User: The target is Peptidase P60 from Rhizobium, in a sequence that may be only one domain of the protein. The binder is a 64-residue minibinder.
Target sequence: MSAAGERIVAVAETWIGTPYRHQGATRGIGCDCIGLIRGIWRELYGEEPEPVAPYAPDWAERGGEDRLLVAGIRLFGPALGVGQMQPGDLLLFRWRPDTMVKHAGILAGPSHFIHAYEQMAVTRSVLVPSWRRKIAAVHRFPTARDEGQSPASK
Starting binder sequence: MSDISSISLDQIKVVEQGEISGLVFIDENGEVVLLPFPPIPSVKDMSDEEFRAFVEKVYEKNEA

Folding the sequences together gives this model.
């Protein structure tokens, strides 16, 4: 695991126990699956990656486009192959190949990921075969060497 | 995880998120497992025997 990946996992682990809250992005108070990723990004880079407008619980299905998949490419660049995934990488999930991406998490080790799931707090879960089959995209957070850290307030 | 039948039914929780439901339990290594399944409206109304069969079915599909 790279030094950047170790830091990302360490940040994600500080979120474990955060209650699930629609549109939340605050460690210890509440977050949803997107809010966890936004919170990690904010800790790494000092700002949220983009403004977030209010959204309904079925947000991923609105507008007829795969909004989370598109945002992953926009913010992180082209997706990596599943065989390239490393701890610290963003995992995007879809229920079936013909559905939109609807869930996200952070690979925390070779067989575990950290995610926010409704009716649960942020938790580290085993990346069982069914979850592995649902991975639609893998993205790597920018490294300090390639993009540097740009905290909003530092 | 070696055998789902070794896990007591009262240690298995059902959670729901839109189009994905899950069975949640702690495995023999102390790790959280969430087994996803398509939502079934009557899961909360199952008898213990029905629920045990359902849990085994979800586990088998997860391992496939």
């Amino acid at each position: 695991m790279s030094a950047a990946g170790e830091r990302i996992v360490a940040v994600a682990e500080t979120w474990i126990g955060t209650p699930y809250r629609h549109q939340g992005a605050t460690r210890g108070i509440g977050c949803d699956c997107i809010g966890l990723i936004r919170g990690i990004w904010r800790e790494l880079y000092g700002e949220e990656p983009e403004p977030v407008a209010p959204y309904a619980p079925d947000w991923a299905e609105r507008g007829g486009e795969d909004r989370l998949l598109v945002a992953g490419i926009r913010l992180f660049g082209p997706a990596l192959g599943v065989g390239q995934m490393q701890p610290g990488d963003l995992l995007l999930f879809r229920w079936r190949p013909d559905t939109m991406v609807k869930h996200a998490g952070i690979l925390a080790g070779p067989s575990h990921f950290i995610h926010a799931y409704e009716q649960m707090a942020v938790t580290r879960s085993v990346l069982v075969p069914s979850w592995r089959r649902k991975i639609a995209a893998v993205h790597r957070f920018p490294t300090a060497r390639d993009e540097g850290q740009s905290p909003a307030s530092k | 995880m070696s055998d789902i039948s070794s896990i007591s039914l009262d240690q298995i929780k059902v959670v729901e998120q839109g189009e994905i439901s899950g069975l949640v339990f702690i495995d023999e290594n102390g790790e959280v497992v969430l087994l996803p399944f398509p939502p079934i409206p009557s899961v909360k109304d199952m008898s213990d025997e029905e629920f045990r069969a359902f849990v085994e079915k979800v586990y088998e599909k997860n391992e496939a």
How does this starting design sit on the target?

Expert: Bear in mind that the structures and the effects on binding alike are a prediction model's reasonable guesses, not laboratory measurements. In the modelled complex, the binder's third strand, residues 31 to 36, does much of the work. Val32 pairs backbone to backbone with the target's Val126, Val33 covers the same residue, and Leu34 rests on the target's Tyr117 and Trp131. Pro36 lies against the target's Trp95, Ser130, Trp131 and Lys134. On one side, the binder's Val15, Glu16 and Gln17 meet the target's Tyr117, Glu118 and Gln119. On the other, Lys61 and Asn62, in the binder's helix, reach the target's Ser130 and Arg133. The site is therefore a mixture of aromatic surface, exposed backbone and a few charges.

User: Start with V15I and K61E together. Is this pair expected to increase the affinity of the binder for the target?

Expert: No; essentially no change is expected, and the parent sequence stays as it is. Val15 touches the target's Tyr117 and Gln119, while Ile15 touches Gln119 and Met120, so one greasy contact replaces another. At position 61 the charge flips, yet the hydrogen bond to the target's Arg133 survives. That bond comes from the binder's backbone, which probably explains why the side chain matters little.

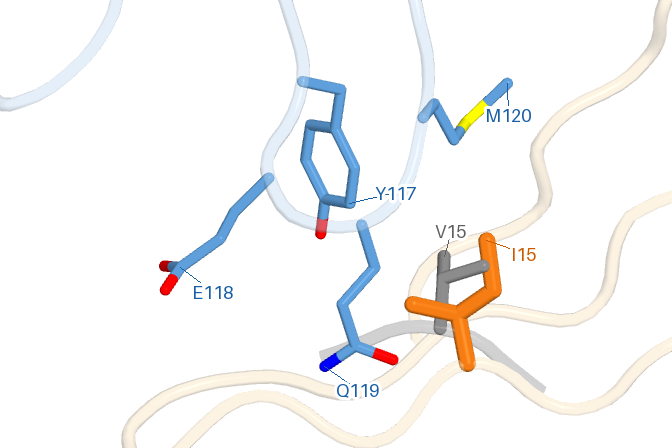
V15I near the target's Tyr117, Glu118, Gln119 and Met120, with the old side chain in gray, the new one in orange and target residues in blue. Only one of the repeated predictions is pictured each time, with dashes for its possible hydrogen bonds; the text counts only contacts that most of the models share.

User: Is the binder predicted to bind better or worse after G18S and F37L?

Expert: Much worse, so the parent sequence is kept. Gly18 has no steady contact with the target, and Phe37 only grazes the target's Trp95. With both mutations in place, the model no longer settles on a reliable placement for the binder. Those slight starting contacts don't explain so large a predicted loss, and the pair doesn't show which mutation is responsible.

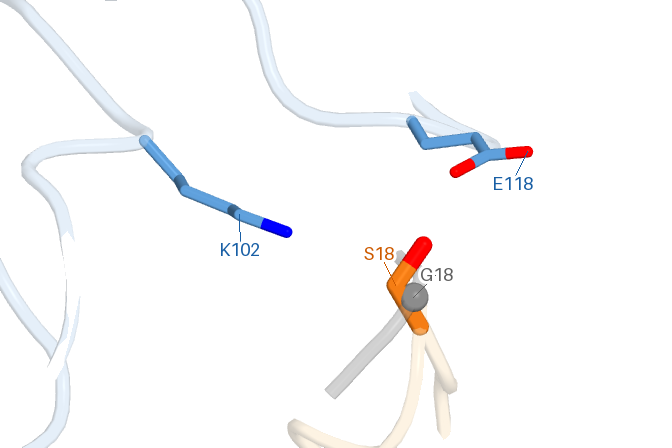
G18S in the binder's loop, with the target's Lys102 and Glu118.

User: Does the variant with S6K and I20M represent a predicted improvement in binding to the target?

Expert: No; binding is predicted to be neither better nor worse, and the parent sequence stands. Residue 6 has no steady contact as serine or as lysine. Met20 does what Ile20 does: it lies against the target's Trp95 and keeps a backbone hydrogen bond to Tyr117. Both side chains are hydrophobic, which likely suits the aromatic ring equally well. Pro36 loses its contact with the target's Ser130, with no visible cost.

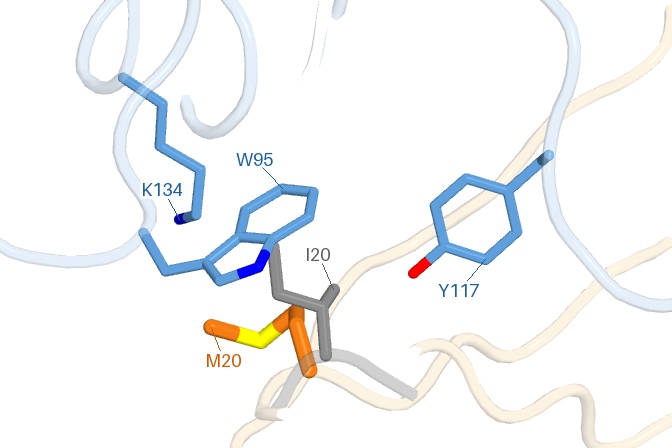
I20M beside the target's Trp95, Tyr117 and Lys134.

User: Suppose E16F and E31T were introduced into the binder. What would happen to its predicted binding?

Expert: It would probably weaken, so neither mutation is carried forward. In the parent sequence, Glu16 hydrogen-bonds through its backbone to the target's Gln119, and Glu31 both touches and hydrogen-bonds to the target's His112. The model finds no dependable pose for the double mutant, so the new contacts can't be read. Threonine is shorter than glutamate and uncharged, so losing the His112 interaction may contribute, but E16F could be equally to blame.

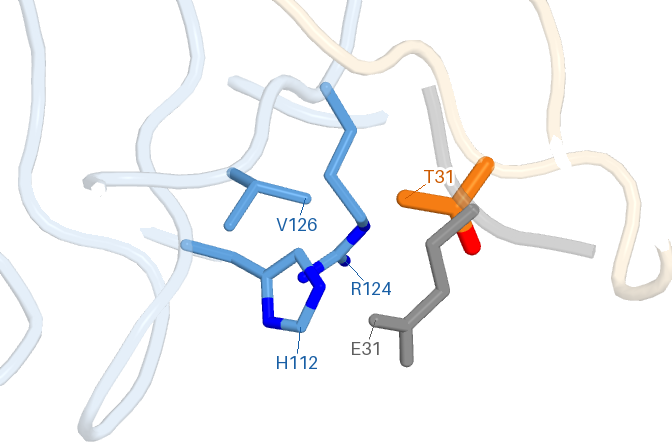
E31T near the target's His112, Arg124 and Val126.

User: Next, E19R with L34P. Is the combination expected to increase the affinity of the binder for the target?

Expert: No; a large decrease is expected, and the parent sequence is retained. Glu19 sits near the target's Glu61, an unfavorable pairing of like charges that arginine might have been expected to relieve. Leu34, however, is in the middle of the third strand, touching the target's Tyr117 and Trp131 and making a backbone hydrogen bond to Trp131. Proline generally fits poorly inside a strand, so L34P is the likelier culprit, though the two mutations aren't separated. The binder's predicted position becomes unreliable.

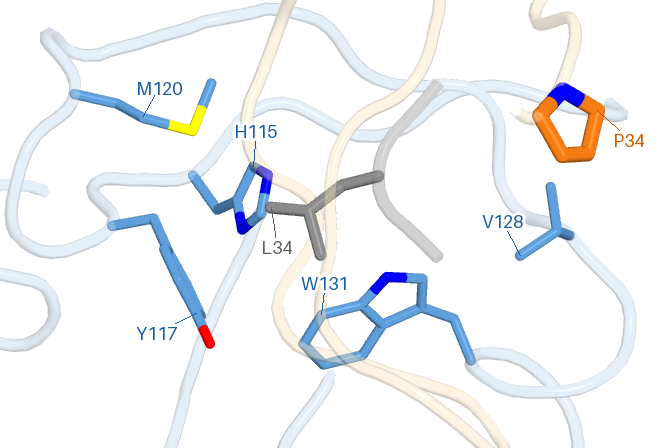
L34P, laid onto the earlier design's pose, with the target's His115, Tyr117, Met120, Val128 and Trp131.

User: Is the binder predicted to bind better or worse with L34I and E63M?

Expert: Better, and by a large predicted margin. Both mutations are carried forward into a new parent sequence. Ile34 keeps Leu34's contacts with the target's Tyr117 and Trp131, including the backbone hydrogen bond, and adds Met120. At the end of the helix, Glu63 only brushes the target's Pro129, while Met63 covers both Val128 and Pro129. Trading a charge for a hydrophobic side chain probably suits those two nonpolar residues. The predicted gain belongs to the pair, since neither mutation is tested alone, and it comes despite small losses of contact at Leu35 and Pro36.

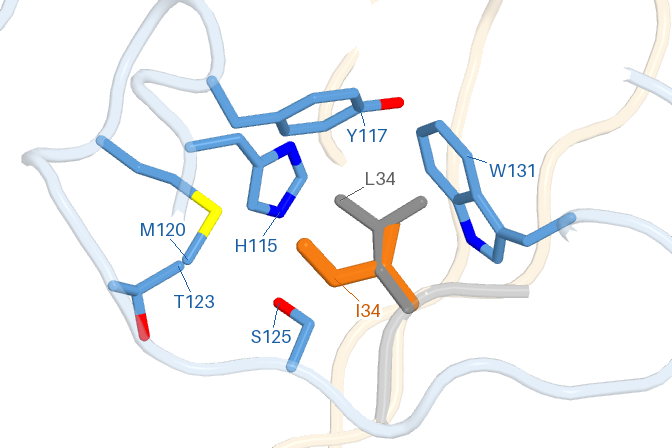
L34I with the target's His115, Tyr117, Met120, Thr123, Ser125 and Trp131.

User: Now, on that new parent sequence, does the variant with G18K and P36L represent a predicted improvement in binding to the target?

Expert: Yes, a plain improvement is predicted, and this design becomes the parent sequence in turn. Lys18, like Gly18, finds no steady partner. Pro36 touches the target's Trp131 and Lys134; Leu36 keeps both and adds Trp95. Leucine's larger hydrophobic side chain plausibly suits the two tryptophans better. Elsewhere, Lys13 now hydrogen-bonds through its side chain to the backbone of the target's Gln119, and Glu19 is no longer crowded by the target's Glu61. P36L has the clearer contact gain, but a contribution from G18K can't be excluded.

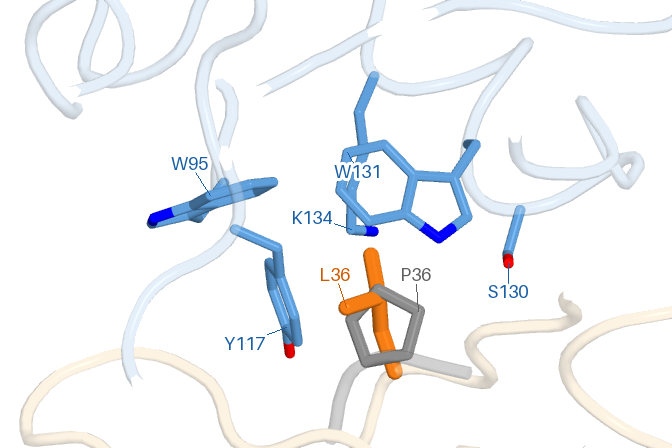
P36L among the target's Trp95, Tyr117, Ser130, Trp131 and Lys134.

User: Suppose V32T and K61E were introduced into this binder. What would happen to its predicted binding?

Expert: Probably little change at all, so the parent sequence remains. Thr32 gains a hydrogen bond to the target's Thr123 and keeps the backbone pairing with Val126. Glu61 in the binder preserves the backbone hydrogen bond to Arg133, just as Lys61 does. The extra polar contact brings no predicted benefit, perhaps because the binder's Glu19 again drifts close to the target's Glu61.

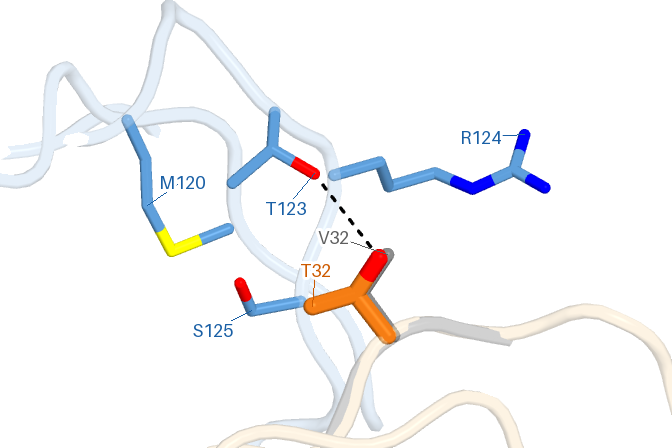
V32T near the target's Met120, Thr123, Arg124 and Ser125.

User: What about K13L and V15L? Is the pair expected to increase the affinity of the binder for the target?

Expert: No; no real change is expected, and the parent sequence is unchanged. Leu13 can't replace the hydrogen bond that Lys13's side chain makes to the backbone of the target's Gln119. Leu15 keeps Val15's contacts with Tyr117 and Gln119 and reaches Met120 as well, while the binder's Gln17 picks up a hydrogen bond to the backbone of Glu118. These gains may offset the lost one.

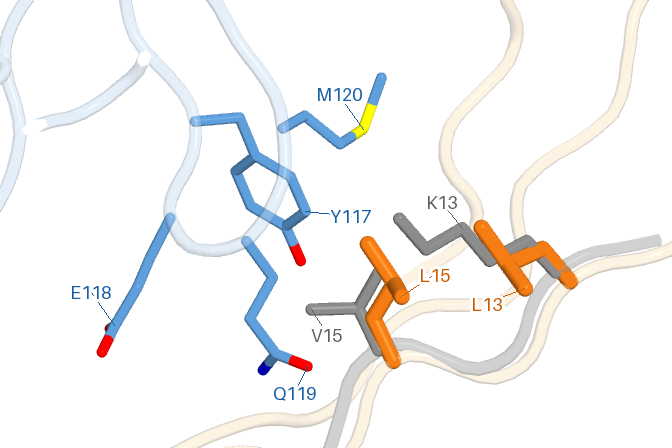
K13L and V15L beside the target's Tyr117, Glu118, Gln119 and Met120.

User: Is the binder predicted to bind better or worse after E19T and I34W?

Expert: Far worse, so the parent sequence is kept. Yet Trp34 touches more of the target than Ile34 does, adding His115 and Met120 to Tyr117 and Trp131 and keeping the backbone hydrogen bond. Glu19, meanwhile, lies on the target's Trp95 and forms a salt bridge with Lys102, and uncharged Thr19 gives that up. The lost charge pairing may contribute, but the contacts don't fully account for so large a predicted drop. They do show that more contact need not mean stronger predicted binding.

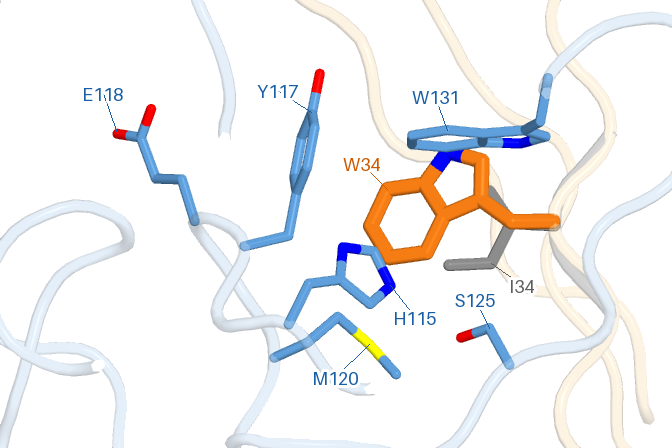
I34W with the target's His115, Tyr117, Glu118, Met120, Ser125 and Trp131.

User: Does the variant with K13L and K61I represent a predicted improvement in binding to the target?

Expert: No; predicted binding is neither better nor worse, and the parent sequence holds. Leu13 again forfeits the side-chain hydrogen bond to the backbone of the target's Gln119, this time without a compensating contact, so that bond seems to be worth little. Ile61 keeps the backbone hydrogen bond to Arg133, as lysine and glutamate do.

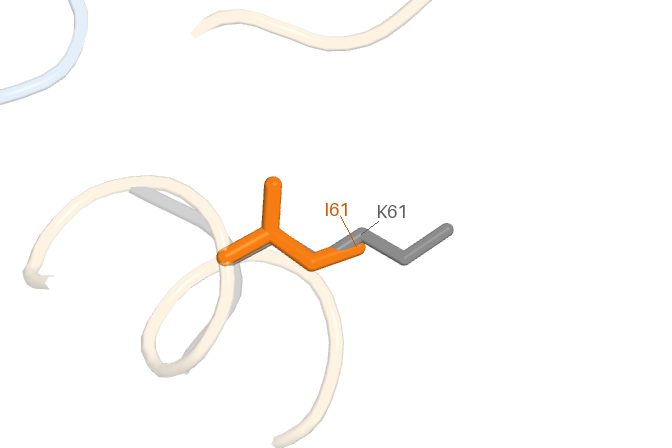
K61I on the binder's helix, where no target residue is close enough to be drawn.

User: Suppose E16D and I20M were introduced. What would happen to the predicted binding?

Expert: Very little, according to the model, and neither mutation is adopted. Asp16 retains the backbone hydrogen bond to the target's Gln119, and Met20 lies on Trp95 just as Ile20 does. Each swap preserves the character of the side chain, acidic in one case and hydrophobic in the other, which fits the flat result.

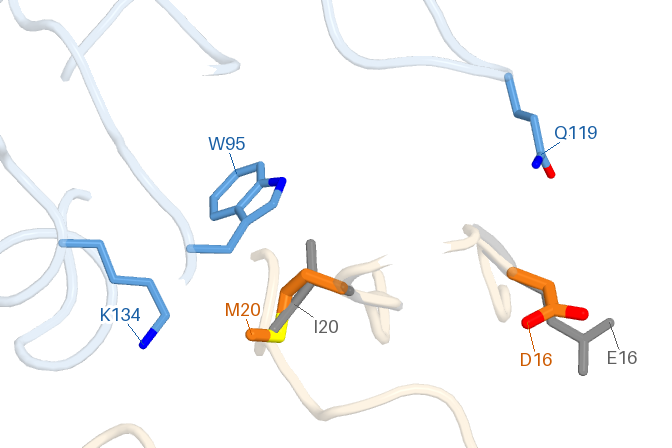
E16D and I20M with the target's Trp95, Gln119 and Lys134.

User: Is V15I together with A64V expected to increase the affinity of the binder for the target?

Expert: No; about the same affinity is expected, so the parent sequence stays. Ile15 adds Met120 to Val15's contacts with the target's Tyr117 and Gln119, and Val64 keeps the backbone hydrogen bond that Ala64 makes to Arg133. Against that, Lys13 loses its bond to Gln119, and Glu19 moves back toward the target's Glu61. The small gain and small losses may simply cancel.

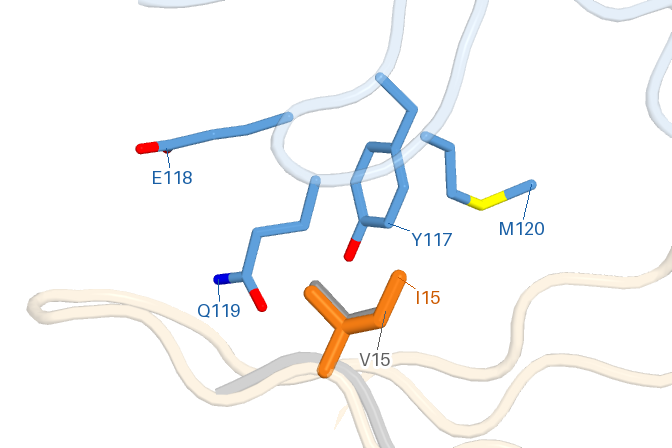
V15I near the target's Tyr117, Glu118, Gln119 and Met120.

User: Is the binder predicted to bind better or worse after K13R and E19H?

Expert: Neither; it should be similar, and the parent sequence is retained. Arg13 keeps the side-chain hydrogen bond to the backbone of the target's Gln119. His19 leaves Trp95 and loses the salt bridge, but it hydrogen-bonds to both Glu61 and Lys102 of the target. A polar side chain that still engages Lys102 is apparently an adequate substitute here.

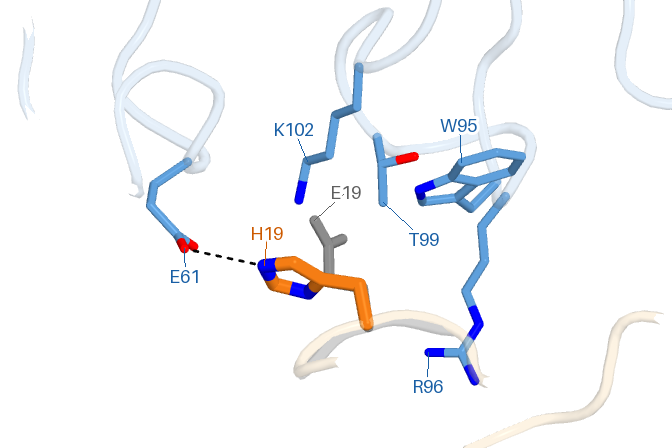
E19H with the target's Glu61, Trp95, Arg96, Thr99 and Lys102.

User: Does the variant with I20S and N62K represent a predicted improvement in binding to the target?

Expert: No, a severe regression is predicted, and the parent sequence is kept. Ile20 covers the target's Trp95, and Asn62 is closely tied to Ser130 through both its backbone and its side chain. The double mutant has no trustworthy modelled pose. Small, polar serine offers Trp95 little hydrophobic cover, and lysine brings a positive charge near the target's Arg133 and Lys134. Either change could do the damage, and the pair doesn't say which.

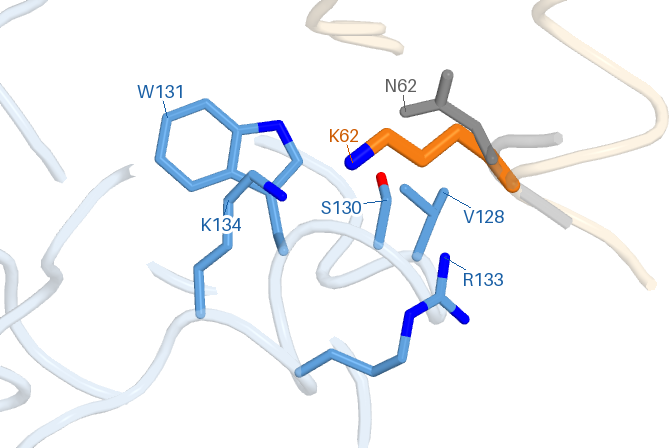
N62K, laid onto the earlier design's pose, with the target's Val128, Ser130, Trp131, Arg133 and Lys134.

User: Suppose V15I and L36K were introduced into the binder. What would happen to its predicted binding?

Expert: It would probably weaken a great deal, leaving the parent sequence in place. Lys36 still touches the target's Trp95 and Trp131 and gains a hydrogen bond to Tyr117, but it loses Leu36's contact with Lys134, where like charges would repel. Ile20 also comes away from Trp95, and Glu19 loses its salt bridge with Lys102. Since V15I is neutral in its other pairings, L36K is the likelier cause.

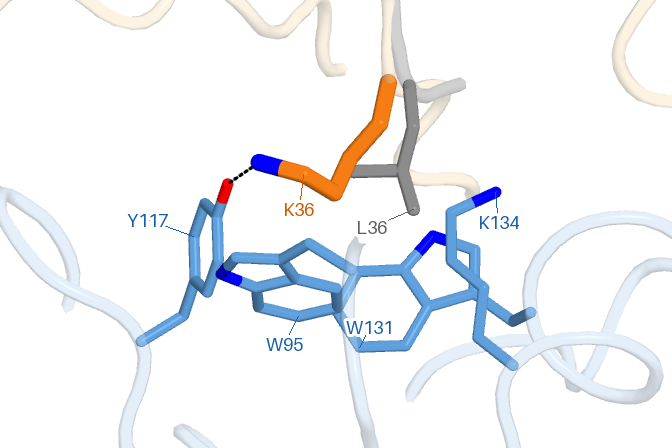
L36K with the target's Trp95, Tyr117, Trp131 and Lys134.

User: Which design comes out best overall in the predictions?

Expert: The best is the design carrying L34I, E63M, G18K and P36L, predicted to bind far better than the starting design.
Final binder sequence: MSDISSISLDQIKVVEQKEISGLVFIDENGEVVILLFPPIPSVKDMSDEEFRAFVEKVYEKNMA

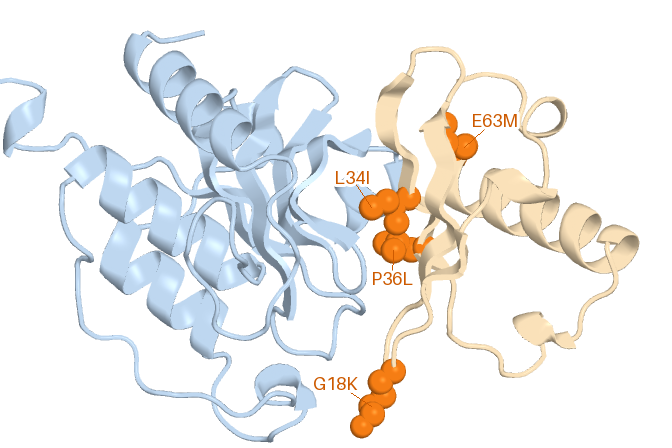
The whole final complex, with the target in pale blue, the binder in pale orange and the side chains that differ from the start as orange spheres.

User: And what does this target want from a binder?

Expert: The predictions favor a hydrophobic third strand. Position 34 wants a mid-sized aliphatic side chain against the target's Tyr117 and Trp131: isoleucine is in the best design, while the pairs containing proline or tryptophan fare badly. Position 36 favors leucine against Trp95 and Trp131, and a lysine there is best avoided. Position 63 appears to suit methionine, over Val128 and Pro129, though its benefit is never separated from that of L34I.

Around this core, position 20 accepts isoleucine or methionine against Trp95, while serine is suspect. Position 19 does well with a side chain that engages Lys102, such as glutamate or histidine. The binder's Asn62 and Glu31 are worth keeping for their polar contacts with Ser130 and His112, though the evidence comes only from paired mutations. Position 18 tolerates lysine in a successful pair, so the failure of G18S with F37L is a reason for caution about changing Phe37.

Other positions are forgiving. Valine, isoleucine and leucine look interchangeable at 15, and position 61 takes lysine, glutamate or isoleucine, probably because its contact comes from the backbone. Position 13 can even lose its hydrogen bond without a predicted penalty. The broad advice from the predictions is to match hydrophobic side chains to the tryptophans, protect the strand, be wary of placing new positive side chains near Arg133 and Lys134, and not mistake extra contacts for stronger predicted binding.